Interviewer: The target is a tRNA-binding protein from Solobacterium: MAAEVKKEVSFDVFGQLDFRAGTILKVEDVEKSTKLTKLTVDLGEEEPRTIVCSLREVREDYQSVAGKQALFLVNLAPRKIMGIESHGMLVTLGYDDGIADTLLFPEHPLPNGTRAS

The starting nanobody, numbered sequentially along its chain, is: DVQLVESGGGLVQPGGSLRLSCAASESISNVPLMAWYRQGPGEQRELVAVIYRFGSTDYADSVKGRFTISRDNAKNMVYLLMSNLRPEDTAVYYCNRGDNDPWGQGTQVTVSS

A model of the two together, with the target as the first chain:
């Protein structure tokens, strides 16, 4: 059964979030952690981003995401997590609904950095 | 900016128990981890316990089997249940999002006879 719907938000709140397609270039373990994953992500910027995520916590096959294009929230304030500066968040589906966590893929390949609306 | 407020410390005898609380001013549901650290007199801050986004936990060897980290995402709270306390557990305890500014004031735990 699907989770309860969260409280209503306005279009202004949605308009503040910057979601974009990016390609996962590398997937690495985080040495100080048994569960964190460090992603190197091409988001169409001059340099790839480092994004720390929780895929290792919920998937044994977490390394298989390398090379895939996925959805990222790119305008989070940077945060240092276990000594790694993280710039954004990987968006996934499933865990909160008891389903093995999975990526959101574009319908077809897109230029990296393409914005969701 | 997130604010982290630790509480629940105090003076306790060896073998006693305490429950520490950490109130976060923002949602903790989507952060990759929350952790408890401690700093004893003249020592560096050390990682004590970690709870990851989806509930997995890790502990420093010195506290395994005695400490339990937990959280309540709806209340934006993280907890550390400390049992069978020893004098070497005496420290200021801090919660944090993984060694990241800002830090709270911490809560003092003193274990003495």
């Amino acid at each position: 059964m699907a989770a309860e719907v969260k409280k209503e938000v306005s279009f202004d709140v949605f308009g503040q979030l910057d979601f974009r397609a990016g390609t996962i270039l590398k997937v690495e373990d985080v040495e100080k952690s048994t569960k964190l994953t460090k992603l190197t992500v091409d988001l169409g910027e001059e340099e790839p981003r480092t994004i720390v995520c929780s895929l290792r916590e919920v998937r044994e096959d977490y390394q298989s995401v390398a090379g895939k294009q996925a959805l990222f929230l790119v305008n989070l304030a940077p945060r240092k997590i276990m000594g790694i500066e993280s710039h954004g968040m990987l968006v996934t589906l499933g865990y909160d609904d008891g389903i093995a966590d999975t990526l959101l893929f574009p319908e077809h390949p897109l230029p990296n950095g393409t914005r969701a609306s | 900016d997130v604010q982290l407020v630790e509480s629940g410390g105090g003076l306790v005898q060896p073998g006693g128990s305490l429950r520490l609380s950490c109130a976060a001013s923002e949602s903790i549901s989507n952060v990759p981890l929350m952790a408890w650290y401690r700093q004893g007199p003249g020592e560096q801050r050390e990682l004590v316990a970690v709870i990851y986004r989806f509930g997995s936990t890790d502990y420093a060897d010195s506290v395994k089997g005695r400490f339990t980290i937990s959280r309540d995402n709806a209340k934006n709270m993280v907890y550390l249940l400390m049992s069978n306390l020893r004098p070497e557990d005496t420290a200021v305890y801090y919660c944090n999002r993984g060694d990241n500014d800002p830090w709270g004031q911490g809560t003092q735990v003193t274990v003495s006879s």

All structures and outcomes here are computed, not measured.

The first design makes Arg53Asp in the binder's CDR2, where the arginine rests against target Ser54 and its backbone hydrogen-bonds to target Glu57. What happens?

Designer: Predicted affinity falls sharply, and the variant has no reliable pose. An acid beside target Glu57 may be repelled. The starting design remains the current lead.

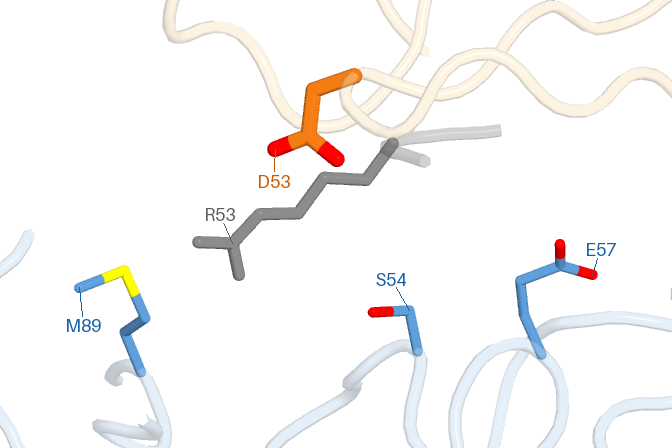
Arg53Asp, with the old side chain in gray, the new one in orange and target Ser54, Glu57 and Met89 in blue. Dashes in these pictures mark polar contacts in a single prediction; the text goes by what most predictions agree on, which may be fewer bonds.

Interviewer: Next door, binder Tyr52 hydrogen-bonds to the target's Ser33 and Thr34 backbone, and lies against its Ser33, Lys35, Leu36 and Glu57. What about Tyr52Ile?

Designer: It is predicted to be severely damaging. The binding geometry becomes uncertain, but a short, branched side chain probably cannot replace either the ring's packing or the hydrogen bonds.

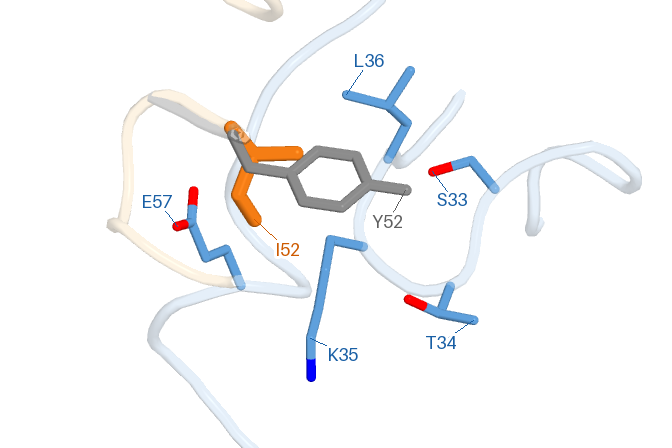
Tyr52Ile, laid onto the earlier design's pose, with target Ser33, Thr34, Lys35, Leu36 and Glu57.

Interviewer: And Tyr52Phe, which offers the same target residues a ring without the hydroxyl?

Designer: The modelled interaction again gets much weaker, with no dependable pose. Since only the hydroxyl is missing, its hydrogen bonding to that target loop appears essential.

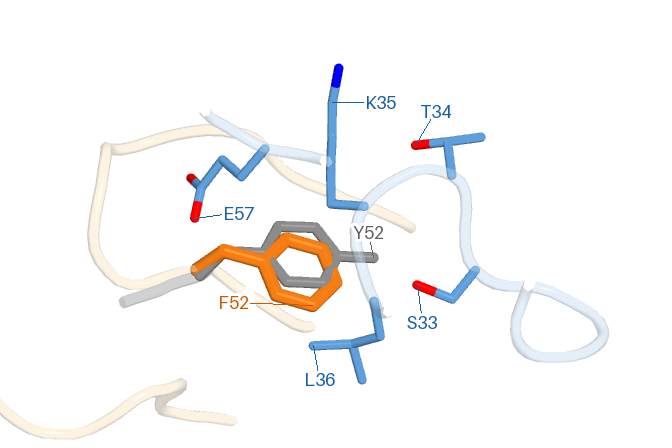
Tyr52Phe beside target Ser33, Thr34, Lys35, Leu36 and Glu57.

Interviewer: In CDR1, Pro32 touches target Ile81. How does Pro32Tyr fare?

Designer: It is predicted to be tolerated, with about the same result, and is not carried forward. The tyrosine contacts target Val52, Cys53 and Ile81 and hydrogen-bonds to the Val52 backbone. Meanwhile, binder Arg53 loses its packing against target Ser54, as does binder Asn100 against target Arg79, so gains and losses may cancel.

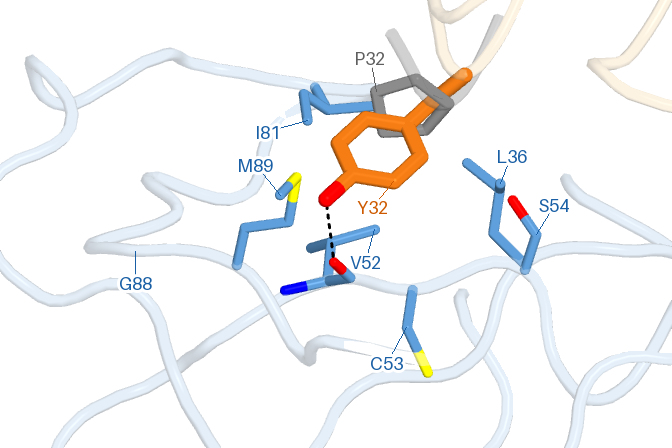
Pro32Tyr among target residues including Val52, Cys53 and Ile81.

Interviewer: Asn100 in CDR3 sits against target Arg79 and Lys80, with a hydrogen bond to the latter's backbone. What does Asn100Leu do?

Designer: Predicted affinity is lower, and the variant cannot be placed with confidence. Leucine is similar in size but nonpolar, which probably suits this charged patch poorly.

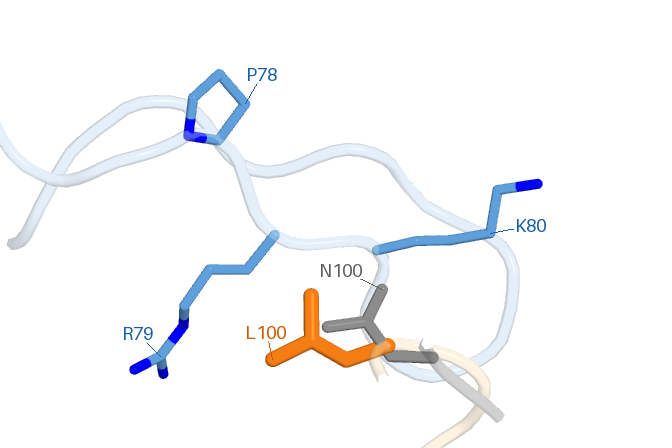
Asn100Leu with target Pro78, Arg79 and Lys80.

Interviewer: Asn30Gly + Asn100Asp changes that same residue along with a CDR1 asparagine that has no consistent target contact. What is the result?

Designer: Predicted affinity rises, and this design becomes the current lead. Binder Asp100 retains the asparagine's contacts and adds a salt bridge to target Arg79, which binder Arg97 now also leans on. Binder Gly30 still makes no lasting contact. Charge pairing is a plausible explanation, but the substitutions come together, so neither can be given the credit.

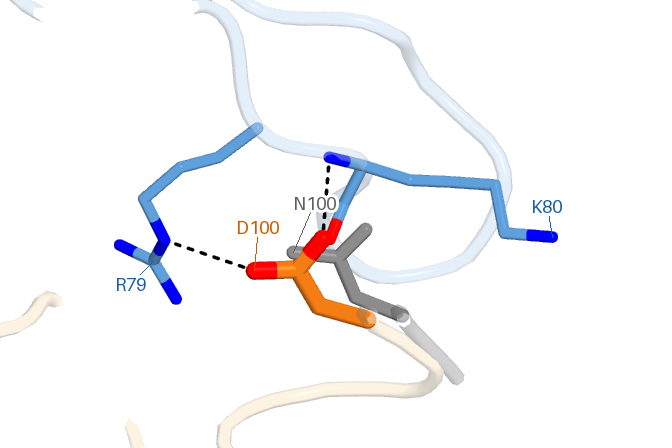
Asn100Asp with target Arg79 and Lys80.

Interviewer: In this lead, binder Arg53 touches target Ser54 and Tyr95 and makes backbone hydrogen bonds to target Glu57 and Tyr95. What about Arg53Tyr?

Designer: The modelled interaction gets far weaker. The tyrosine keeps the Glu57 bond and the packing against Tyr95, but loses the Tyr95 bond and the Ser54 contact. Binder Asp58 gains a hydrogen bond to the target's Thr34 backbone. These modest changes hardly explain so large a drop; arginine's charge or flexibility may matter.

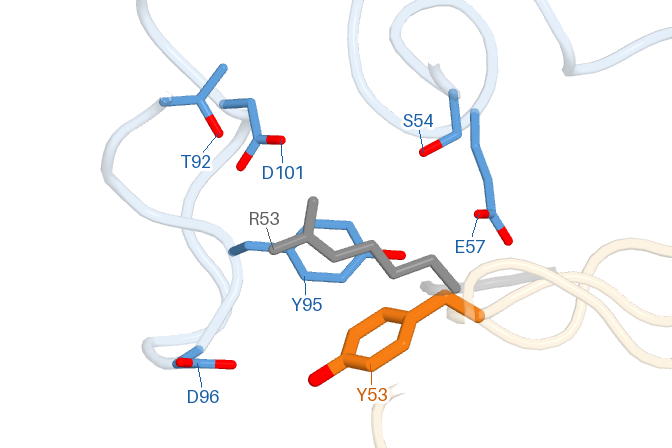
Arg53Tyr near target Ser54, Glu57, Tyr95, Asp96 and Asp101.

Interviewer: How about Arg53His, a smaller ring in the same surroundings?

Designer: Predicted affinity is much lower, and no trustworthy pose emerges. Histidine is shorter than arginine and mostly neutral, so it may be a poor match for this acidic part of the target.

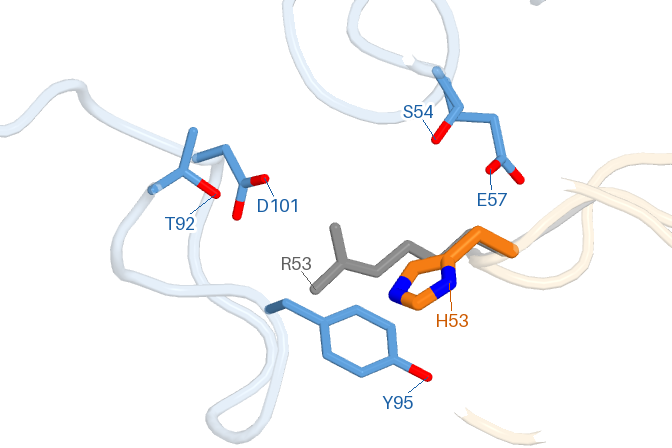
Arg53His near target Ser54, Glu57, Tyr95 and Asp101.

Interviewer: In CDR3, Gly98 forms a backbone-to-backbone hydrogen bond with target Met82, while Asp100 pairs with target Arg79. What comes of Gly98Val + Asp100Ile?

Designer: The pair is predicted to be highly damaging, and the pose is unresolved. Isoleucine cannot form the salt bridge, and valine may crowd the two backbones, but their effects cannot be separated here.

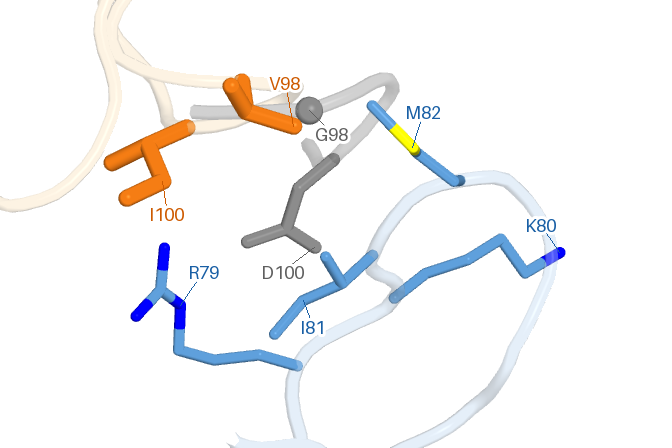
Gly98Val + Asp100Ile with target Arg79, Lys80, Ile81 and Met82.

Interviewer: Phe54 in CDR2 contacts target Ser54, Glu57, Val58, Tyr95 and Asp101. What happens with Phe54Leu + Gly98Ala, which also alters the glycine facing target Met82?

Designer: Predicted affinity falls, and the binder shifts position. Its Leu54 holds only target Glu57, and its Ala98 merely grazes the target, without the Met82 bond. Binder Arg53 trades its contacts with target Ser54 and Glu57 for a salt bridge to target Asp96, among other rearrangements. Both the missing ring and the lost backbone bond could contribute.

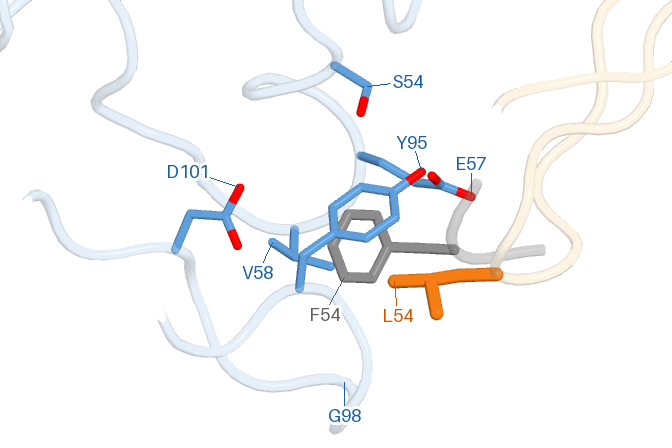
Phe54Leu with target Ser54, Glu57, Val58, Tyr95 and Asp101.

Interviewer: What if Asp100Trp alone replaces the binder's acid beside target Arg79 and Lys80?

Designer: The modelled interaction gets weaker. Tryptophan lies against Arg79 and bonds backbone to backbone with Lys80, but the salt bridge disappears, and binder Arg97 no longer sits near Arg79. A large ring apparently does not make up for the charge pair.

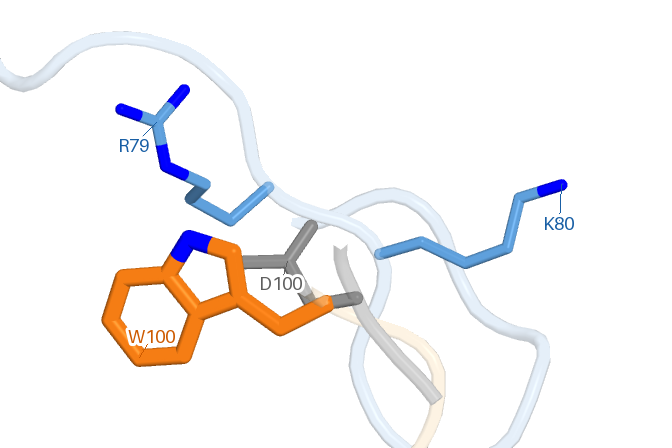
Asp100Trp beside target Arg79 and Lys80.

Interviewer: Back in CDR1, Ser29 makes a backbone hydrogen bond to target Tyr95. How does Ser29Tyr compare?

Designer: It is predicted to be advantageous, and joins Asn30Gly + Asn100Asp in the current lead. In place of the backbone bond, the tyrosine packs against target Tyr95 and Asp96 and hydrogen-bonds to Asp96, although binder Arg53 loses contact with target Ser54. The longer side chain probably helps by covering loop surface that serine cannot reach.

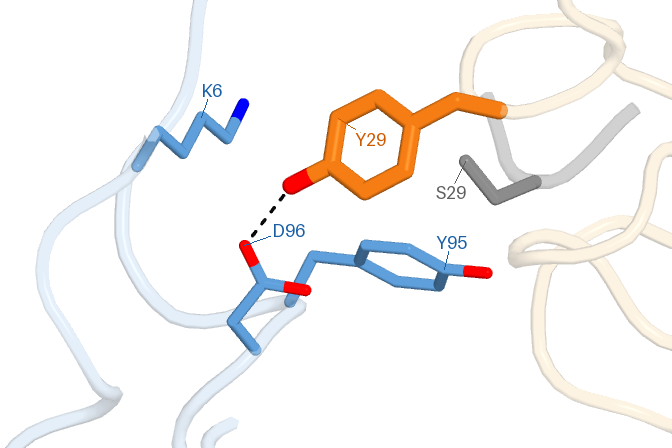
Ser29Tyr with target Lys6, Tyr95 and Asp96.

Interviewer: Arg97 in CDR3 lies against target Arg79, with their positive charges close together. What does Arg97Tyr do?

Designer: Predicted affinity is higher, so the current lead takes on this substitution too. The tyrosine still rests against Arg79. The likely benefit is that a neutral ring preserves the packing while removing the repulsion, and aromatic rings generally pair well with arginine.

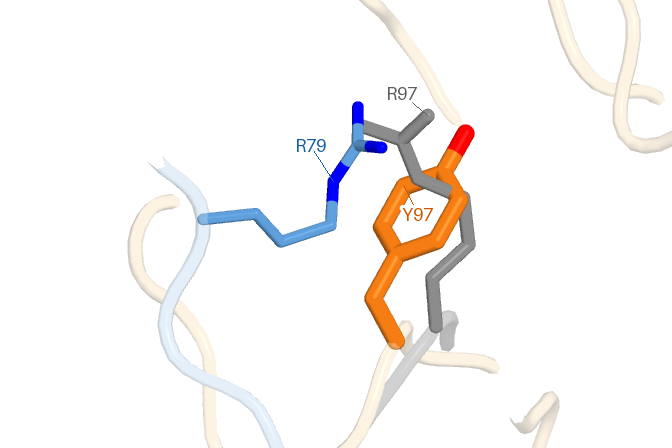
Arg97Tyr beside target Arg79.

Interviewer: And Gly98Leu by itself, where the binder's backbone bonds to that of target Met82?

Designer: Predicted affinity falls steeply. The bond is gone, and leucine only brushes target Lys80 and Ile81. Over in CDR2, Tyr52 and Asp58 lose their hydrogen bonds to target Thr34, though binder Glu26 gains a salt bridge to target Arg79. A side chain here seems to prevent the backbones from meeting, with effects that spread across the interface.

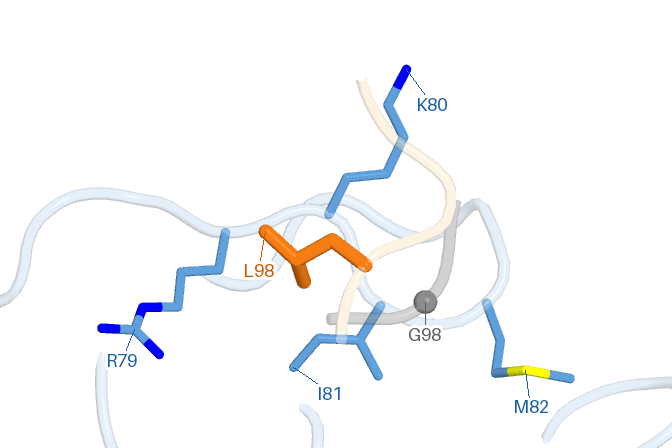
Gly98Leu with target Arg79, Lys80, Ile81 and Met82.

Interviewer: Asp100Glu lengthens the binder's acid, which pairs with target Arg79 and bonds to the target's Lys80 backbone. What is the effect?

Designer: It is predicted to be damaging. Glutamate only packs against Lys80, with neither the salt bridge nor the hydrogen bond. Negative charge alone seems insufficient, and the shorter aspartate probably puts it in the right place.

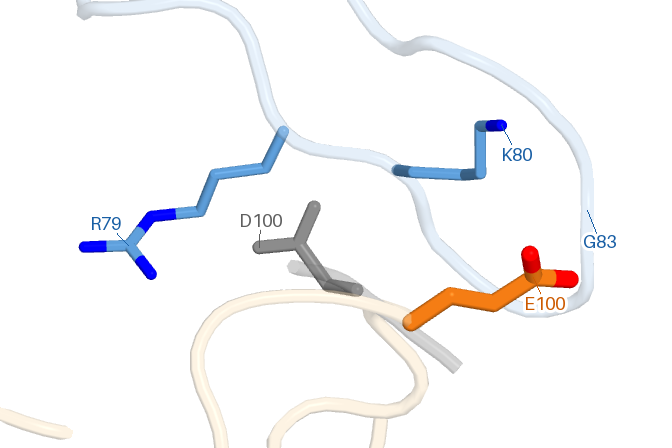
Asp100Glu with target Arg79, Lys80 and Gly83.

Interviewer: Val31 in CDR1 hardly reaches target Arg79, and Gly55 in CDR2 bonds through its backbone to target Glu57. What about Val31Tyr + Gly55Lys?

Designer: The modelled interaction gets much weaker. Binder Lys55 keeps the backbone bond. Target Arg79 gains a hydrogen bond from binder Tyr31 and a salt bridge with binder Glu26, but loses its bridge to binder Asp100. Binder Pro32 picks up target Cys53, while binder Phe54 leaves target Ser54. Diverting Arg79 or straining CDR2 by replacing its glycine could be responsible, but neither substitution is isolated.

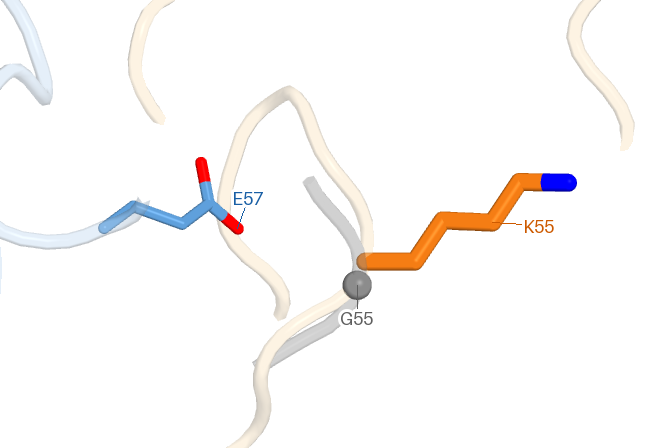
Gly55Lys beside target Glu57.

Interviewer: In the current lead, binder Arg53 rests on target Tyr95, with backbone bonds to it and to target Glu57. How does Arg53Gln fare?

Designer: Predicted affinity is far lower. Glutamine retains only the Glu57 bond. Binder Tyr29 also loses its packing against target Tyr95 and Asp96, and binder Phe54 its contact with target Ser54. The arginine may therefore help position its neighbours as well as supply positive charge.

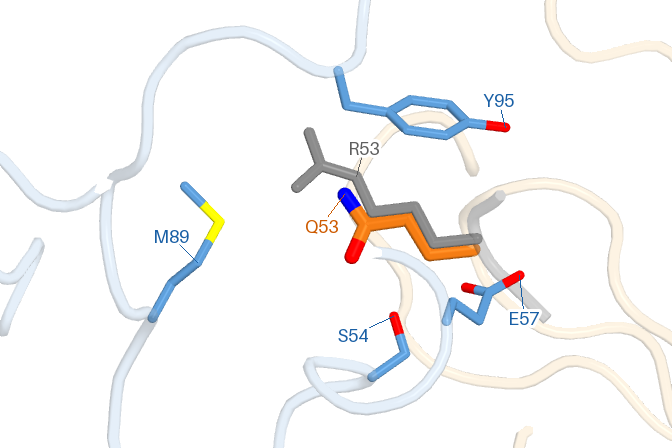
Arg53Gln with target Ser54, Glu57, Met89 and Tyr95.

Interviewer: What happens with Arg53Ser + Gly98Tyr, changing the binder's arginine beside target Tyr95 and its glycine beside target Met82?

Designer: The combination is predicted to be very damaging, and yields no credible pose. Other replacements at each position are harmful on their own in the predictions, so either or both could be responsible.

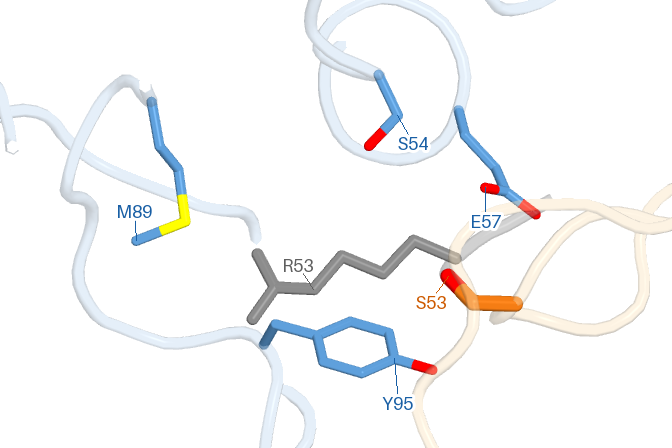
Arg53Ser with target Ser54, Glu57, Met89 and Tyr95.

Interviewer: Which design comes out best overall?

Designer: The one carrying Ser29Tyr + Asn30Gly + Arg97Tyr + Asn100Asp. Its predicted affinity is far higher than the starting nanobody's, and its interface is modelled with confidence.

Its sequence is: DVQLVESGGGLVQPGGSLRLSCAASESIYGVPLMAWYRQGPGEQRELVAVIYRFGSTDYADSVKGRFTISRDNAKNMVYLLMSNLRPEDTAVYYCNYGDDDPWGQGTQVTVSS

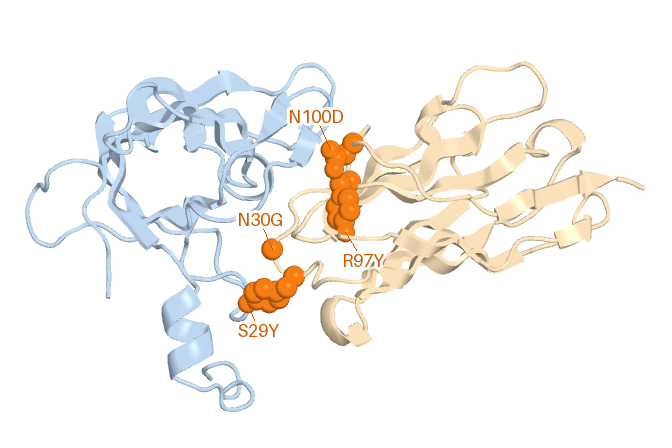
The whole final complex, with the target in pale blue, the binder in pale orange and the side chains that differ from the start as orange spheres.

Interviewer: So what does this target want from a binder?

Designer: The predictions favor keeping CDR2 intact. Binder residues 53 to 56 hold target Glu57 through backbone hydrogen bonds, while binder Tyr52 and Asp58 engage the target loop around Thr34. Position 52 calls for tyrosine, hydroxyl included, and position 53 prefers arginine to every alternative tried. Binder Phe54 and Gly55 look worth keeping, though each changes only alongside another substitution.

In CDR3, the predictions favor a neutral aromatic at 97 against target Arg79, glycine at 98 for the backbone bond with target Met82, and a short acid at 100. In CDR1, they favor tyrosine at 29 to reach target Tyr95 and Asp96, while 32 accepts proline or tyrosine. They argue against a positive charge beside target Arg79, a side chain at binder position 98, and a hydrophobic or longer residue at binder position 100.